A tyrosine sits in the middle of this site on the HIT domain-containing protein, on a strand whose backbone is open to pairing, with a helical surface alongside. The binder is a 72-residue minibinder. All structures and outcomes here come from computation, and none from experiment.

Target sequence: MENLWAPWRMNYIKSDKTKECIFCTGPQANDDMGRKLLFRGEFSFVIINIYPYSNGHLMVSPYRHLSCLTDLSPEELAEIGLLTQKSMKILRDSYHPDGFNIGYNIGKSGGAGFEEHIHCHIVPRWTGDTNFMPVLADTKVHPEHIEATFQRLYPVFQELKI

Starting binder: DYFPANMTETFKIGGGNIKFWIVLDKKSKKKAEKIQKKLDKLKKEFSEEISEEDLKELMEKILEIILDILKQ

This is the structural model for those sequences.
Amino acid sequence: MENLWAPWRMNYIKSDKTKECIFCTGPQANDDMGRKLLFRGEFSFVIINIYPYSNGHLMVSPYRHLSCLTDLSPEELAEIGLLTQKSMKILRDSYHPDGFNIGYNIGKSGGAGFEEHIHCHIVPRWTGDTNFMPVLADTKVHPEHIEATFQRLYPVFQELKI
Amino acid sequence: DYFPANMTETFKIGGGNIKFWIVLDKKSKKKAEKIQKKLDKLKKEFSEEISEEDLKELMEKILEIILDILKQ
């Protein structure tokens, strides 16, 4: 371990977790295809979950690294709601799901001590599942490859007007 | 366990369902119960099938309920 007195200790202890956060780094990368970023709003953006529970699993996130809904500005709240609505419409037209599971994990994620960057999950569902986990049971059928998801959705999202 | 929702509600839209879920930590149990009661009440107001145009309003109302209670 390197000497951690004064400046090194401050940097080491802080551990720049925003450099590892996909919601912080994705919009800054200028590589939408590589980061699977579908749409850039004014305060928030839409990104594909690369570990999806179902085909078309998306996330809507503010640009700011915030862990709780109470920290969101009114503008961020409104835009996240709007992008969630628009994303569901695009997903309905593209995948024809029977419904959606939409939701948030709020507060600290277990075990890591890292405050998560808040985001809204959008998970398409198909008839035959009875809870969140039936999406997983139904996914005994292989999920679509993430590159195919991006190629399908990106052009549609690029035409989105909000 | 990835979606062990401690609050859920389902709304009908366009021939399908939207299941809304939230996971809060255990310290928020009383707040989660308050949120659940308000979501159940909101469900009664939207017991009929809602239009896709109303989705934005529904999402905003759900988030406002959550925000108001978490700030308490």
């Amino acid at each position: 371990m390197e000497n951690l007195w004064a400046p090194w200790r401050m940097n080491y202890i802080k551990s720049d977790k925003t450099k590892e956060c996909i919601f912080c780094t994705g919009p800054q990368a200028n590589d939408d295809m590589g980061r699977k970023l579908l749409f850039r709003g004014e305060f928030s953006f839409v990104i594909i979950n690369i570990y999806p529970y179902s085909n078309g699993h998306l996330m809507v996130s503010p640009y700011r690294h915030l862990s709780c809904l109470t920290d969101l500005s009114p503008e961020e709240l409104a835009e996240i709601g709007l992008l969630t609505q628009k994303s569901m419409k695009i997903l309905r037209d593209s995948y024809h799901p029977d419904g959606f599971n939409i939701g948030y994990n709020i507060g600290k994620s277990g075990g890591a001590g890292f405050e998560e960057h808040i985001h809204c999950h959008i998970v398409p569902r198909w008839t035959g599942d009875t809870n969140f986990m039936p999406v997983l049971a139904d996914t005994k059928v292989h999920p679509e490859h993430i590159e195919a998801t991006f190629q399908r959705l990106y052009p549609v999202f690029q035409e989105l007007k909000i | 366990d990835y979606f062990p929702a401690n609050m859920t509600e389902t709304f009908k839209i366009g021939g399908g369902n939207i299941k809304f879920w939230i996971v809060l930590d255990k310290k928020s149990k009383k707040k989660a119960e308050k949120i659940q009661k308000k979501l159940d009440k909101l469900k009664k107001e939207f017991s009929e099938e809602i239009s896709e145009e109303d989705l934005k309003e529904l999402m905003e109302k759900i988030l406002e309920i959550i925000l108001d209670i978490l700030k308490q």

That tyrosine is the target's Tyr104. The binder's second strand pairs with the target backbone from Phe100 to Ile106, while its second helix lies against the target's helices. Each variant mutates the template, meaning the best binder so far.

Problem: How does the starting binder fare with F20Y in its strand, D25P in a loop, and E52V and K71E in its helix?

Solution: The variant ranks far lower, with no reliable placement on the target. In the template, binder Glu52 forms a salt bridge with target Arg92, which valine cannot make. Binder Phe20, Asp25 and Lys71 lie by target Tyr104, Ile106 and Thr70, respectively. Losing the charge pair may matter, but the four mutations cannot be separated.

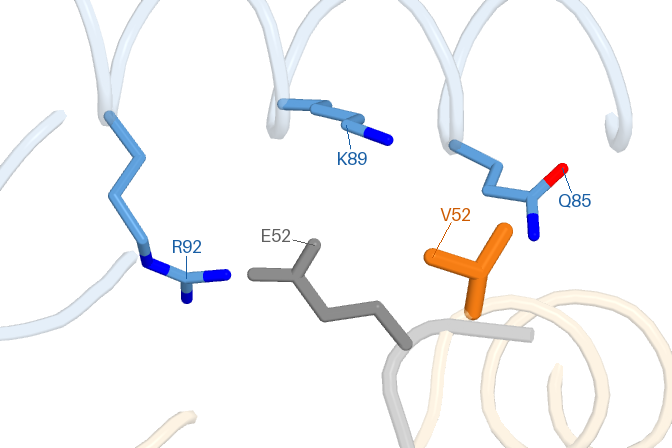
E52V is overlaid on the template's pose near target Gln85, Lys89 and Arg92, with the old side chain gray, the new one orange and target residues blue. Here and below, any dashes link polar atoms that lie close in one sampled model; the text goes by what most predictions agree on, which may be fewer bonds.

Problem: What does Y2R do in the binder's N-terminal loop?

Solution: It ranks about the same, so the template stays. Binder Tyr2 rests on target Tyr53, whereas arginine finds no lasting partner. Neighboring Phe3 also lets go of target Tyr53 and His121, suggesting that these loop contacts contribute little.

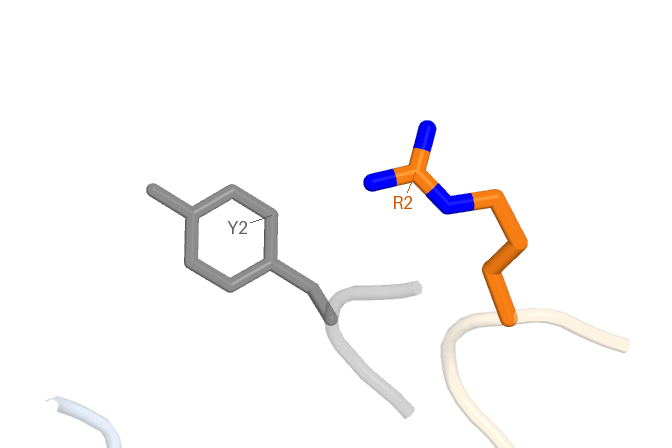
Y2R is shown with the old binder overlaid on the new pose and no target residue close enough to draw.

Problem: What follows from V23N in the strand with K56P in the helix?

Solution: This pair ranks higher and becomes the template. Binder Asn23 keeps valine's backbone hydrogen bonds to target Tyr104 and Ile106 and its packing on Asn105, and adds a backbone hydrogen bond to Ser109. Where binder Lys56 only grazes target Gln85, the compact proline ring settles against Gly81 and Gln85. Either gain could explain the rise, which comes despite looser contact between binder Ile22 and target Ile106.

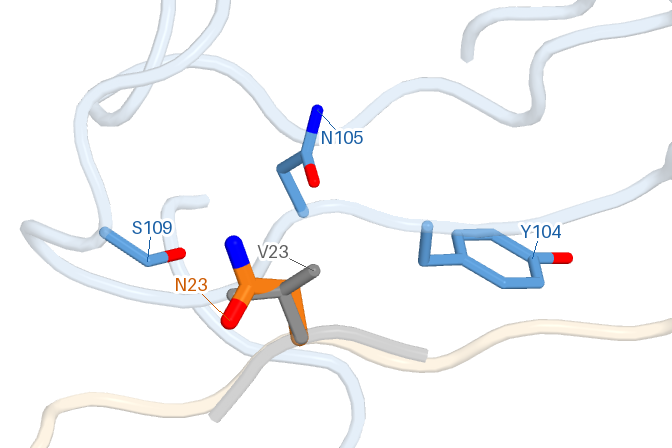
V23N is shown with target Tyr104, Asn105 and Ser109.

Problem: How does the helix respond to E53I, P56R, L63Q and I66K?

Solution: The result ranks far lower, and its position on the target is uncertain. The template's Leu63 contacts target Leu69, Leu77 and Tyr104, and its Ile66 also covers Leu69. Glutamine and lysine probably suit that greasy patch poorly, though replacing binder Pro56 and Glu53 near target Gln85 may contribute.

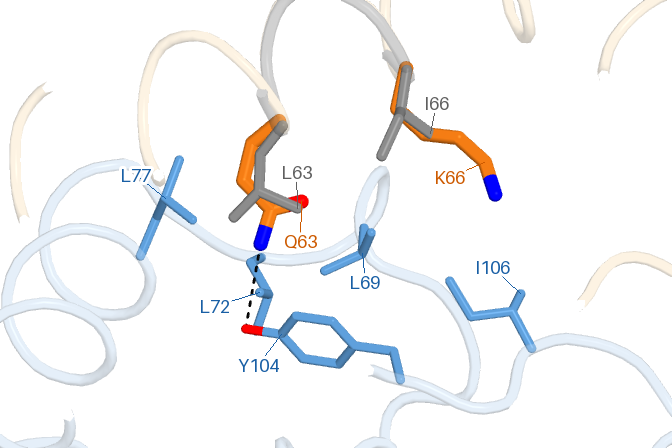
L63Q and I66K appear with target Leu69, Leu72, Leu77, Tyr104 and Ile106.

Problem: Where does a variant carrying I22G, D25H, E52Q and L55V stand?

Solution: It ranks far lower, without a dependable bound structure. Glutamine lacks the charge that binder Glu52 offers target Arg92, and valine has less reach than binder Leu55, which meets target Gln85 and Met88. Binder Ile22 and Asp25 only brush the target, but glycine could loosen the pairing strand. Any of these might be responsible.

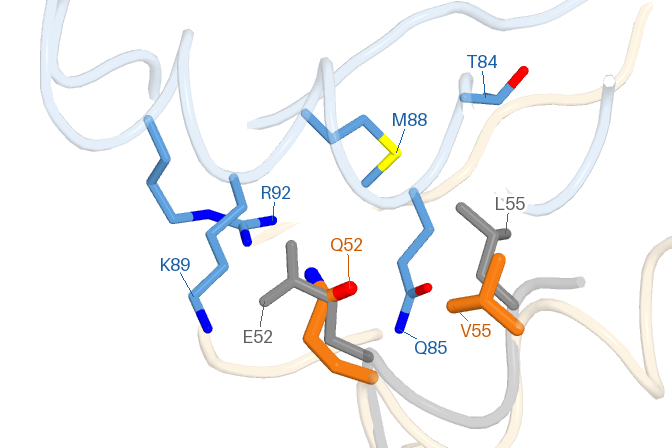
E52Q and L55V are overlaid on the template's pose near target Gln85, Met88 and Arg92.

Problem: What happens with I18N in the strand and M59R in the helix?

Solution: Together they rank far lower, and no convincing complex emerges. Binder Ile18 sits against target Met88 and Ile102, and binder Met59 against target Gly81 and Thr84. Burying an amide or a charge without a partner is costly, which could count against either mutation.

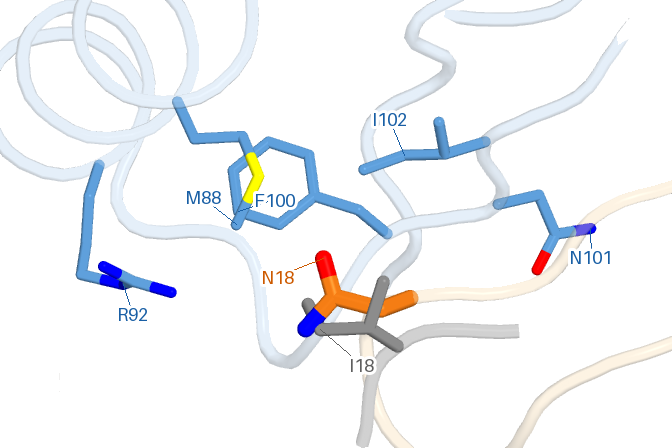
I18N is overlaid on the template's pose among target Met88, Phe100 and Ile102.

Problem: What is the effect of L24G at the end of the strand?

Solution: The ranking hardly moves, and leucine is retained. Glycine gives up most of binder Leu24's contact with target Ile106. Elsewhere, the N-terminal loop shifts its contacts and binder Glu53 gains a salt bridge to target Lys89, so gains may offset losses.

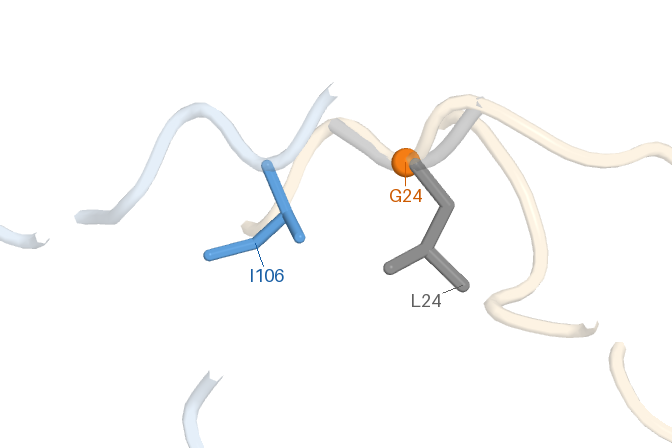
L24G is shown beside target Ile106.

Problem: Does adding a hydroxyl to the N-terminal loop with F3Y make a difference?

Solution: The variant ranks about level with the template and is set aside. Binder Phe3 touches target Tyr53, His57, His121 and Val123, while tyrosine holds no stable contact. That aromatic packing looks dispensable, although renewed contact between binder Ile22 and target Ile106 may compensate.

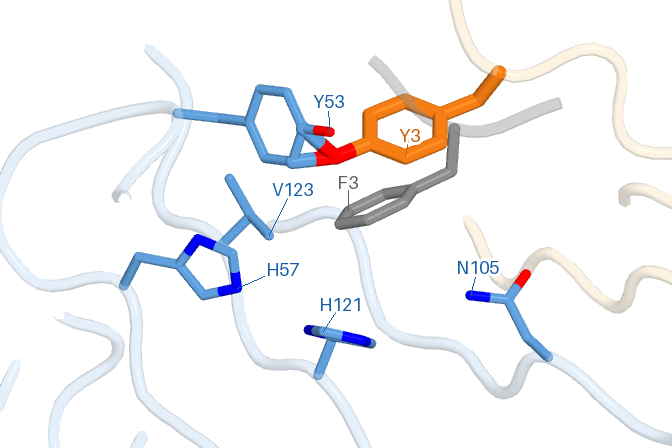
F3Y appears with target Tyr53, His57, His121 and Val123.

Problem: How does M59L, in the middle of the helix, compare?

Solution: It ranks much the same, and methionine stays. Leucine keeps the contact with target Thr84 but loses Gly81, while binder Ile22 regains target Ile106. Another hydrophobic side chain of similar size appears to serve here.

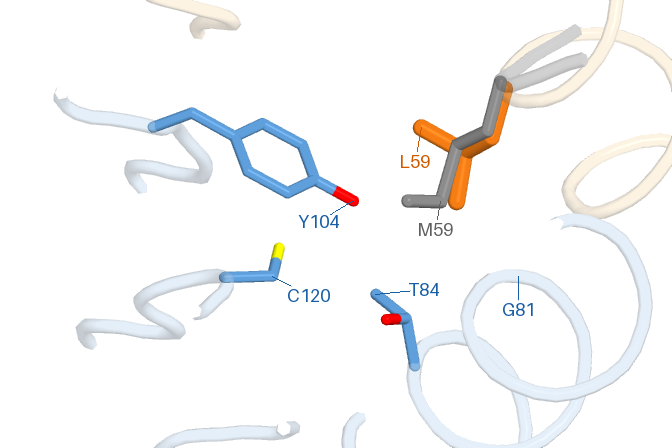
M59L is shown with target Gly81, Thr84, Tyr104 and Cys120.

Problem: What comes of E53N, early in the helix?

Solution: The rank is essentially unchanged, as is the template. Binder Glu53 scarcely reaches target Gln85, whereas asparagine hydrogen-bonds to it. Binder Ile13 also gains a backbone bond to target Arg92, while binder Phe3 and Asn23 lose some packing. New hydrogen bonds may add little when they merely replace bonds to water.

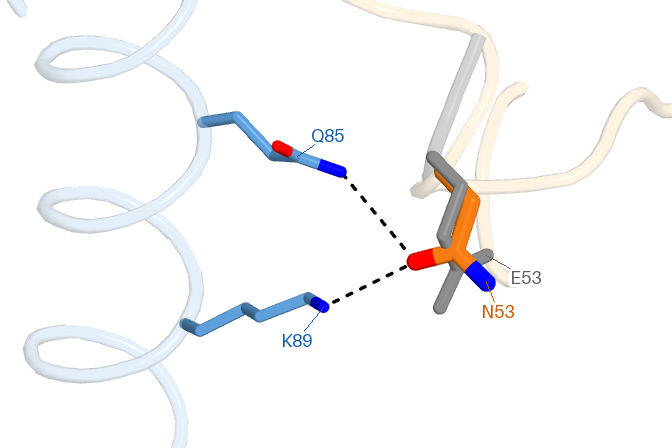
E53N appears beside target Gln85 and Lys89.

Problem: How does the end of the strand take L24P?

Solution: This variant ranks lower. Proline keeps only a trace of leucine's contact with target Ile106, but glycine gives up that packing too, without a penalty. The likelier cause is proline's constrained backbone, which lacks an amide hydrogen and may sit awkwardly next to the paired segment.

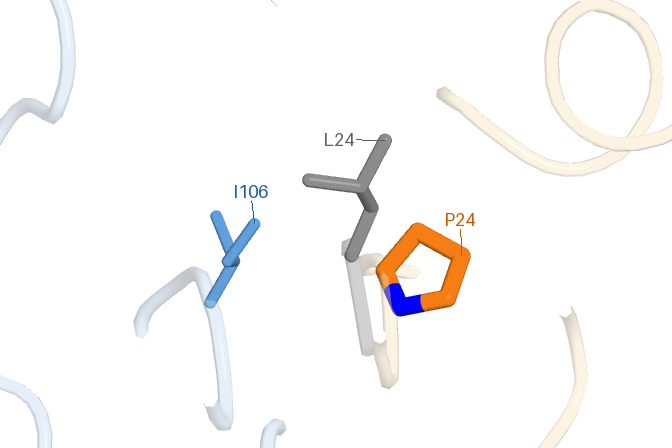
L24P is shown next to target Ile106.

Problem: What does N23T bring to the strand?

Solution: It ranks on a par with the template, which keeps Asn23. Threonine preserves the backbone bonds to target Tyr104 and Ile106, hydrogen-bonds to Asn105 in place of packing on it, and loses the bond to Ser109. Strand pairing seems more important here than the particular extra bond.

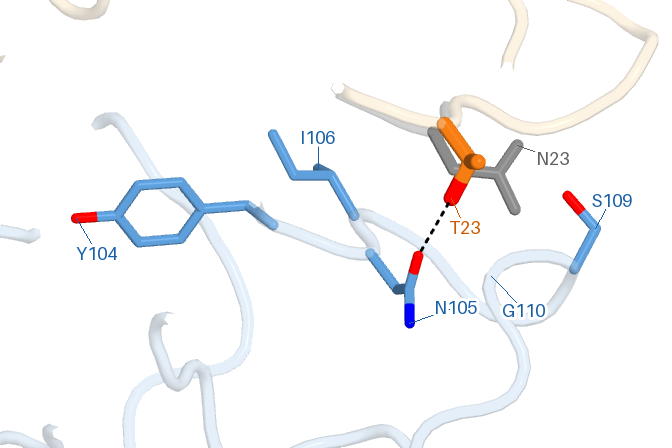
N23T appears with target Tyr104, Asn105, Ile106 and Ser109.

Problem: What if F3A trims the loop's phenylalanine to a methyl group?

Solution: The ranking holds steady, and the mutation is not adopted. Alanine keeps none of the ring's contacts with target Tyr53, His57, His121 and Val123, while binder Ile22 again meets target Ile106. As with F3Y, predicted binding seems to depend little on this loop.

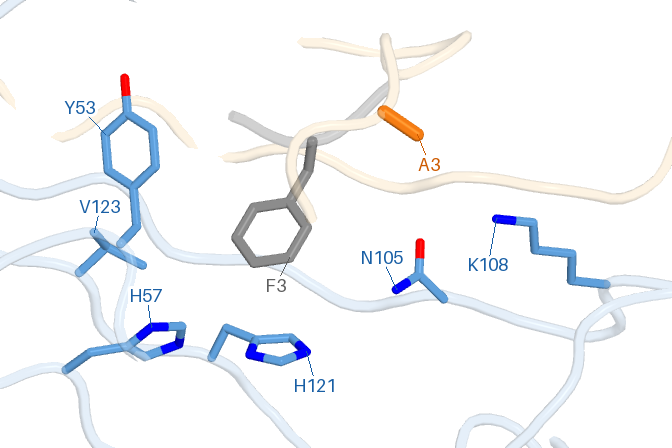
F3A is shown with target Tyr53, His57, His121 and Val123.

Problem: Where do I22E in the strand and L70H near the helix's end leave the design?

Solution: They rank it far lower, with no trustworthy docked arrangement. Binder Ile22 only skims target Tyr104 and Ile106, as binder Leu70 does target Thr70, so the contacts do not explain the drop. One or both may support the binder's own fold.

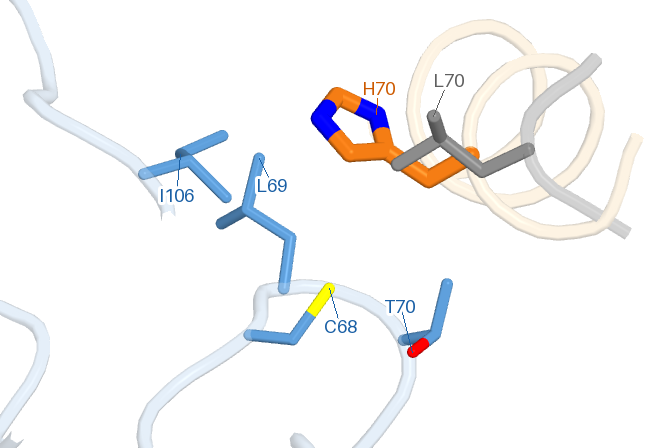
L70H is overlaid on the template's pose near target Leu69, Thr70 and Ile106.

Problem: How much does it matter when I18V shortens a strand side chain by one carbon?

Solution: The variant ranks far higher and takes over as the template. Isoleucine contacts target Met88 and Ile102, while valine contacts Phe100 and Ile102. Binder Ile13 gains a backbone hydrogen bond to target Arg92, and binder Asp25 and Glu52 now meet target Ser109 and Lys89, respectively. Valine remains hydrophobic and well suited to a strand, and its smaller size may let the whole binder seat better.

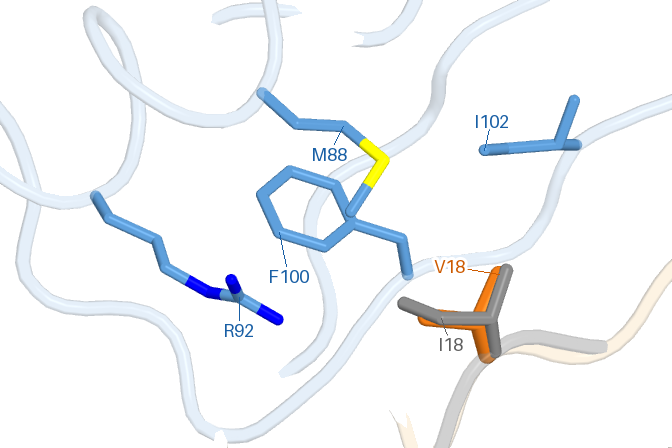
I18V appears among target Met88, Arg92, Phe100 and Ile102.

Problem: What results from Y2N in the loop, G16L and K19T in the strand, and L67Q in the helix?

Solution: The combination ranks higher, and all four mutations enter the template. Binder Gly16 hardly engages the target, but leucine lies across target Arg92, Asp98, Gly99 and Phe100. Binder Gln67 keeps leucine's packing on target Leu69 and Thr70 and adds a hydrogen bond to the Leu69 backbone. Binder Thr19 preserves the strand pairing but drops lysine's contact with target Asn101, and binder Asn2 abandons tyrosine's contacts. The gains at positions 16 and 67 are plausible causes, though neither is tested alone.

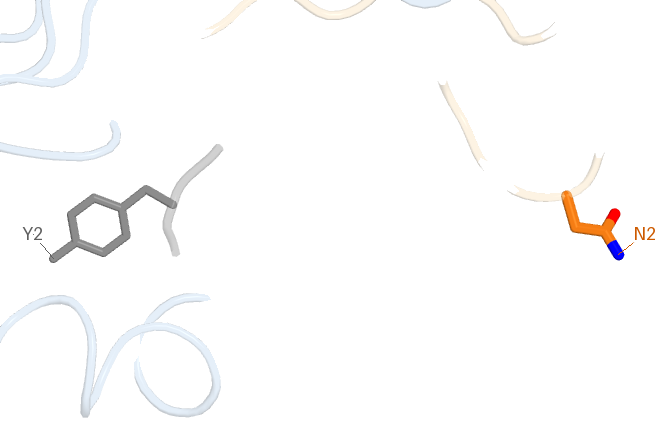
Y2N is shown with the old binder overlaid on the new pose and no target residue within drawing range.

Problem: What does exchanging a charge for a hydrophobic group with E60L do in the helix?

Solution: It ranks about equal, leaving the template as it is. Binder Glu60 lies at the fringe of target Leu77 and Ala78, and leucine makes fuller contact with Leu77. Meanwhile binder Leu70 slips off target Thr70, perhaps cancelling any benefit.

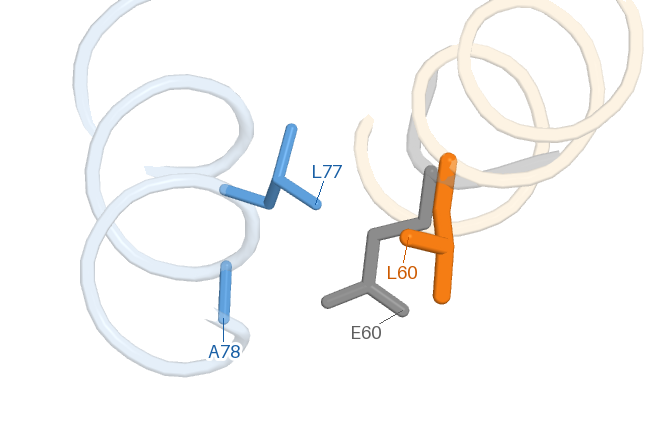
E60L appears beside target Leu77 and Ala78.

The best design carries Y2N, G16L, I18V, K19T, V23N, K56P and L67Q. It ranks far higher than the start and has a confidently predicted interface.

Final binder: DNFPANMTETFKIGGLNVTFWINLDKKSKKKAEKIQKKLDKLKKEFSEEISEEDLPELMEKILEIIQDILKQ

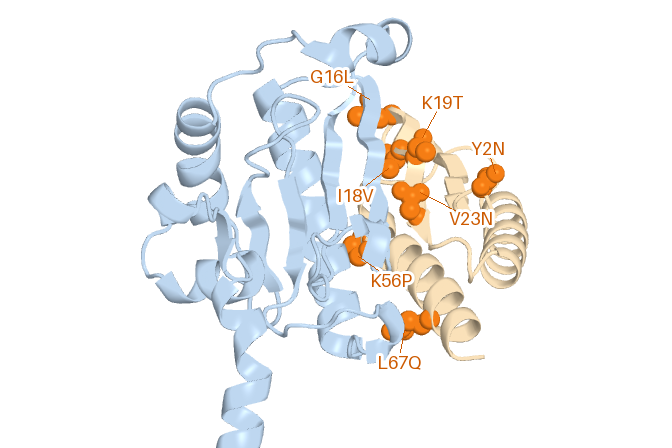
The final complex shows the target in pale blue and the binder in pale orange, with side chains that differ from the start as orange spheres.

The predictions favor a binder that extends the target's sheet through backbone bonds at binder positions 17, 19, 21 and 23, with Trp21 spread over target Asn101 to Asn105 and His121. The clearest preference is for a small, branched hydrophobic residue, valine, at binder position 18 against target Phe100 and Ile102. Binder position 23 accepts asparagine or threonine, and Leu16 belongs to a favored combination.

Along the helix, the favored design pairs binder Glu52 with target Arg92 and fits binder Pro56 against target Gly81. It keeps hydrophobic side chains at binder positions 55, 59, 63 and 66, with Gln67 bonding to the backbone of target Leu69. Contacts from the binder's N-terminal loop, or added at positions 53 and 60, bring little predicted benefit. The predictions argue against proline at binder position 24. Less certainly, since these mutations come in groups, they also disfavor removing the charge at 52, glycine or glutamate at 22, and polar residues at 18, 59, 63 and 66.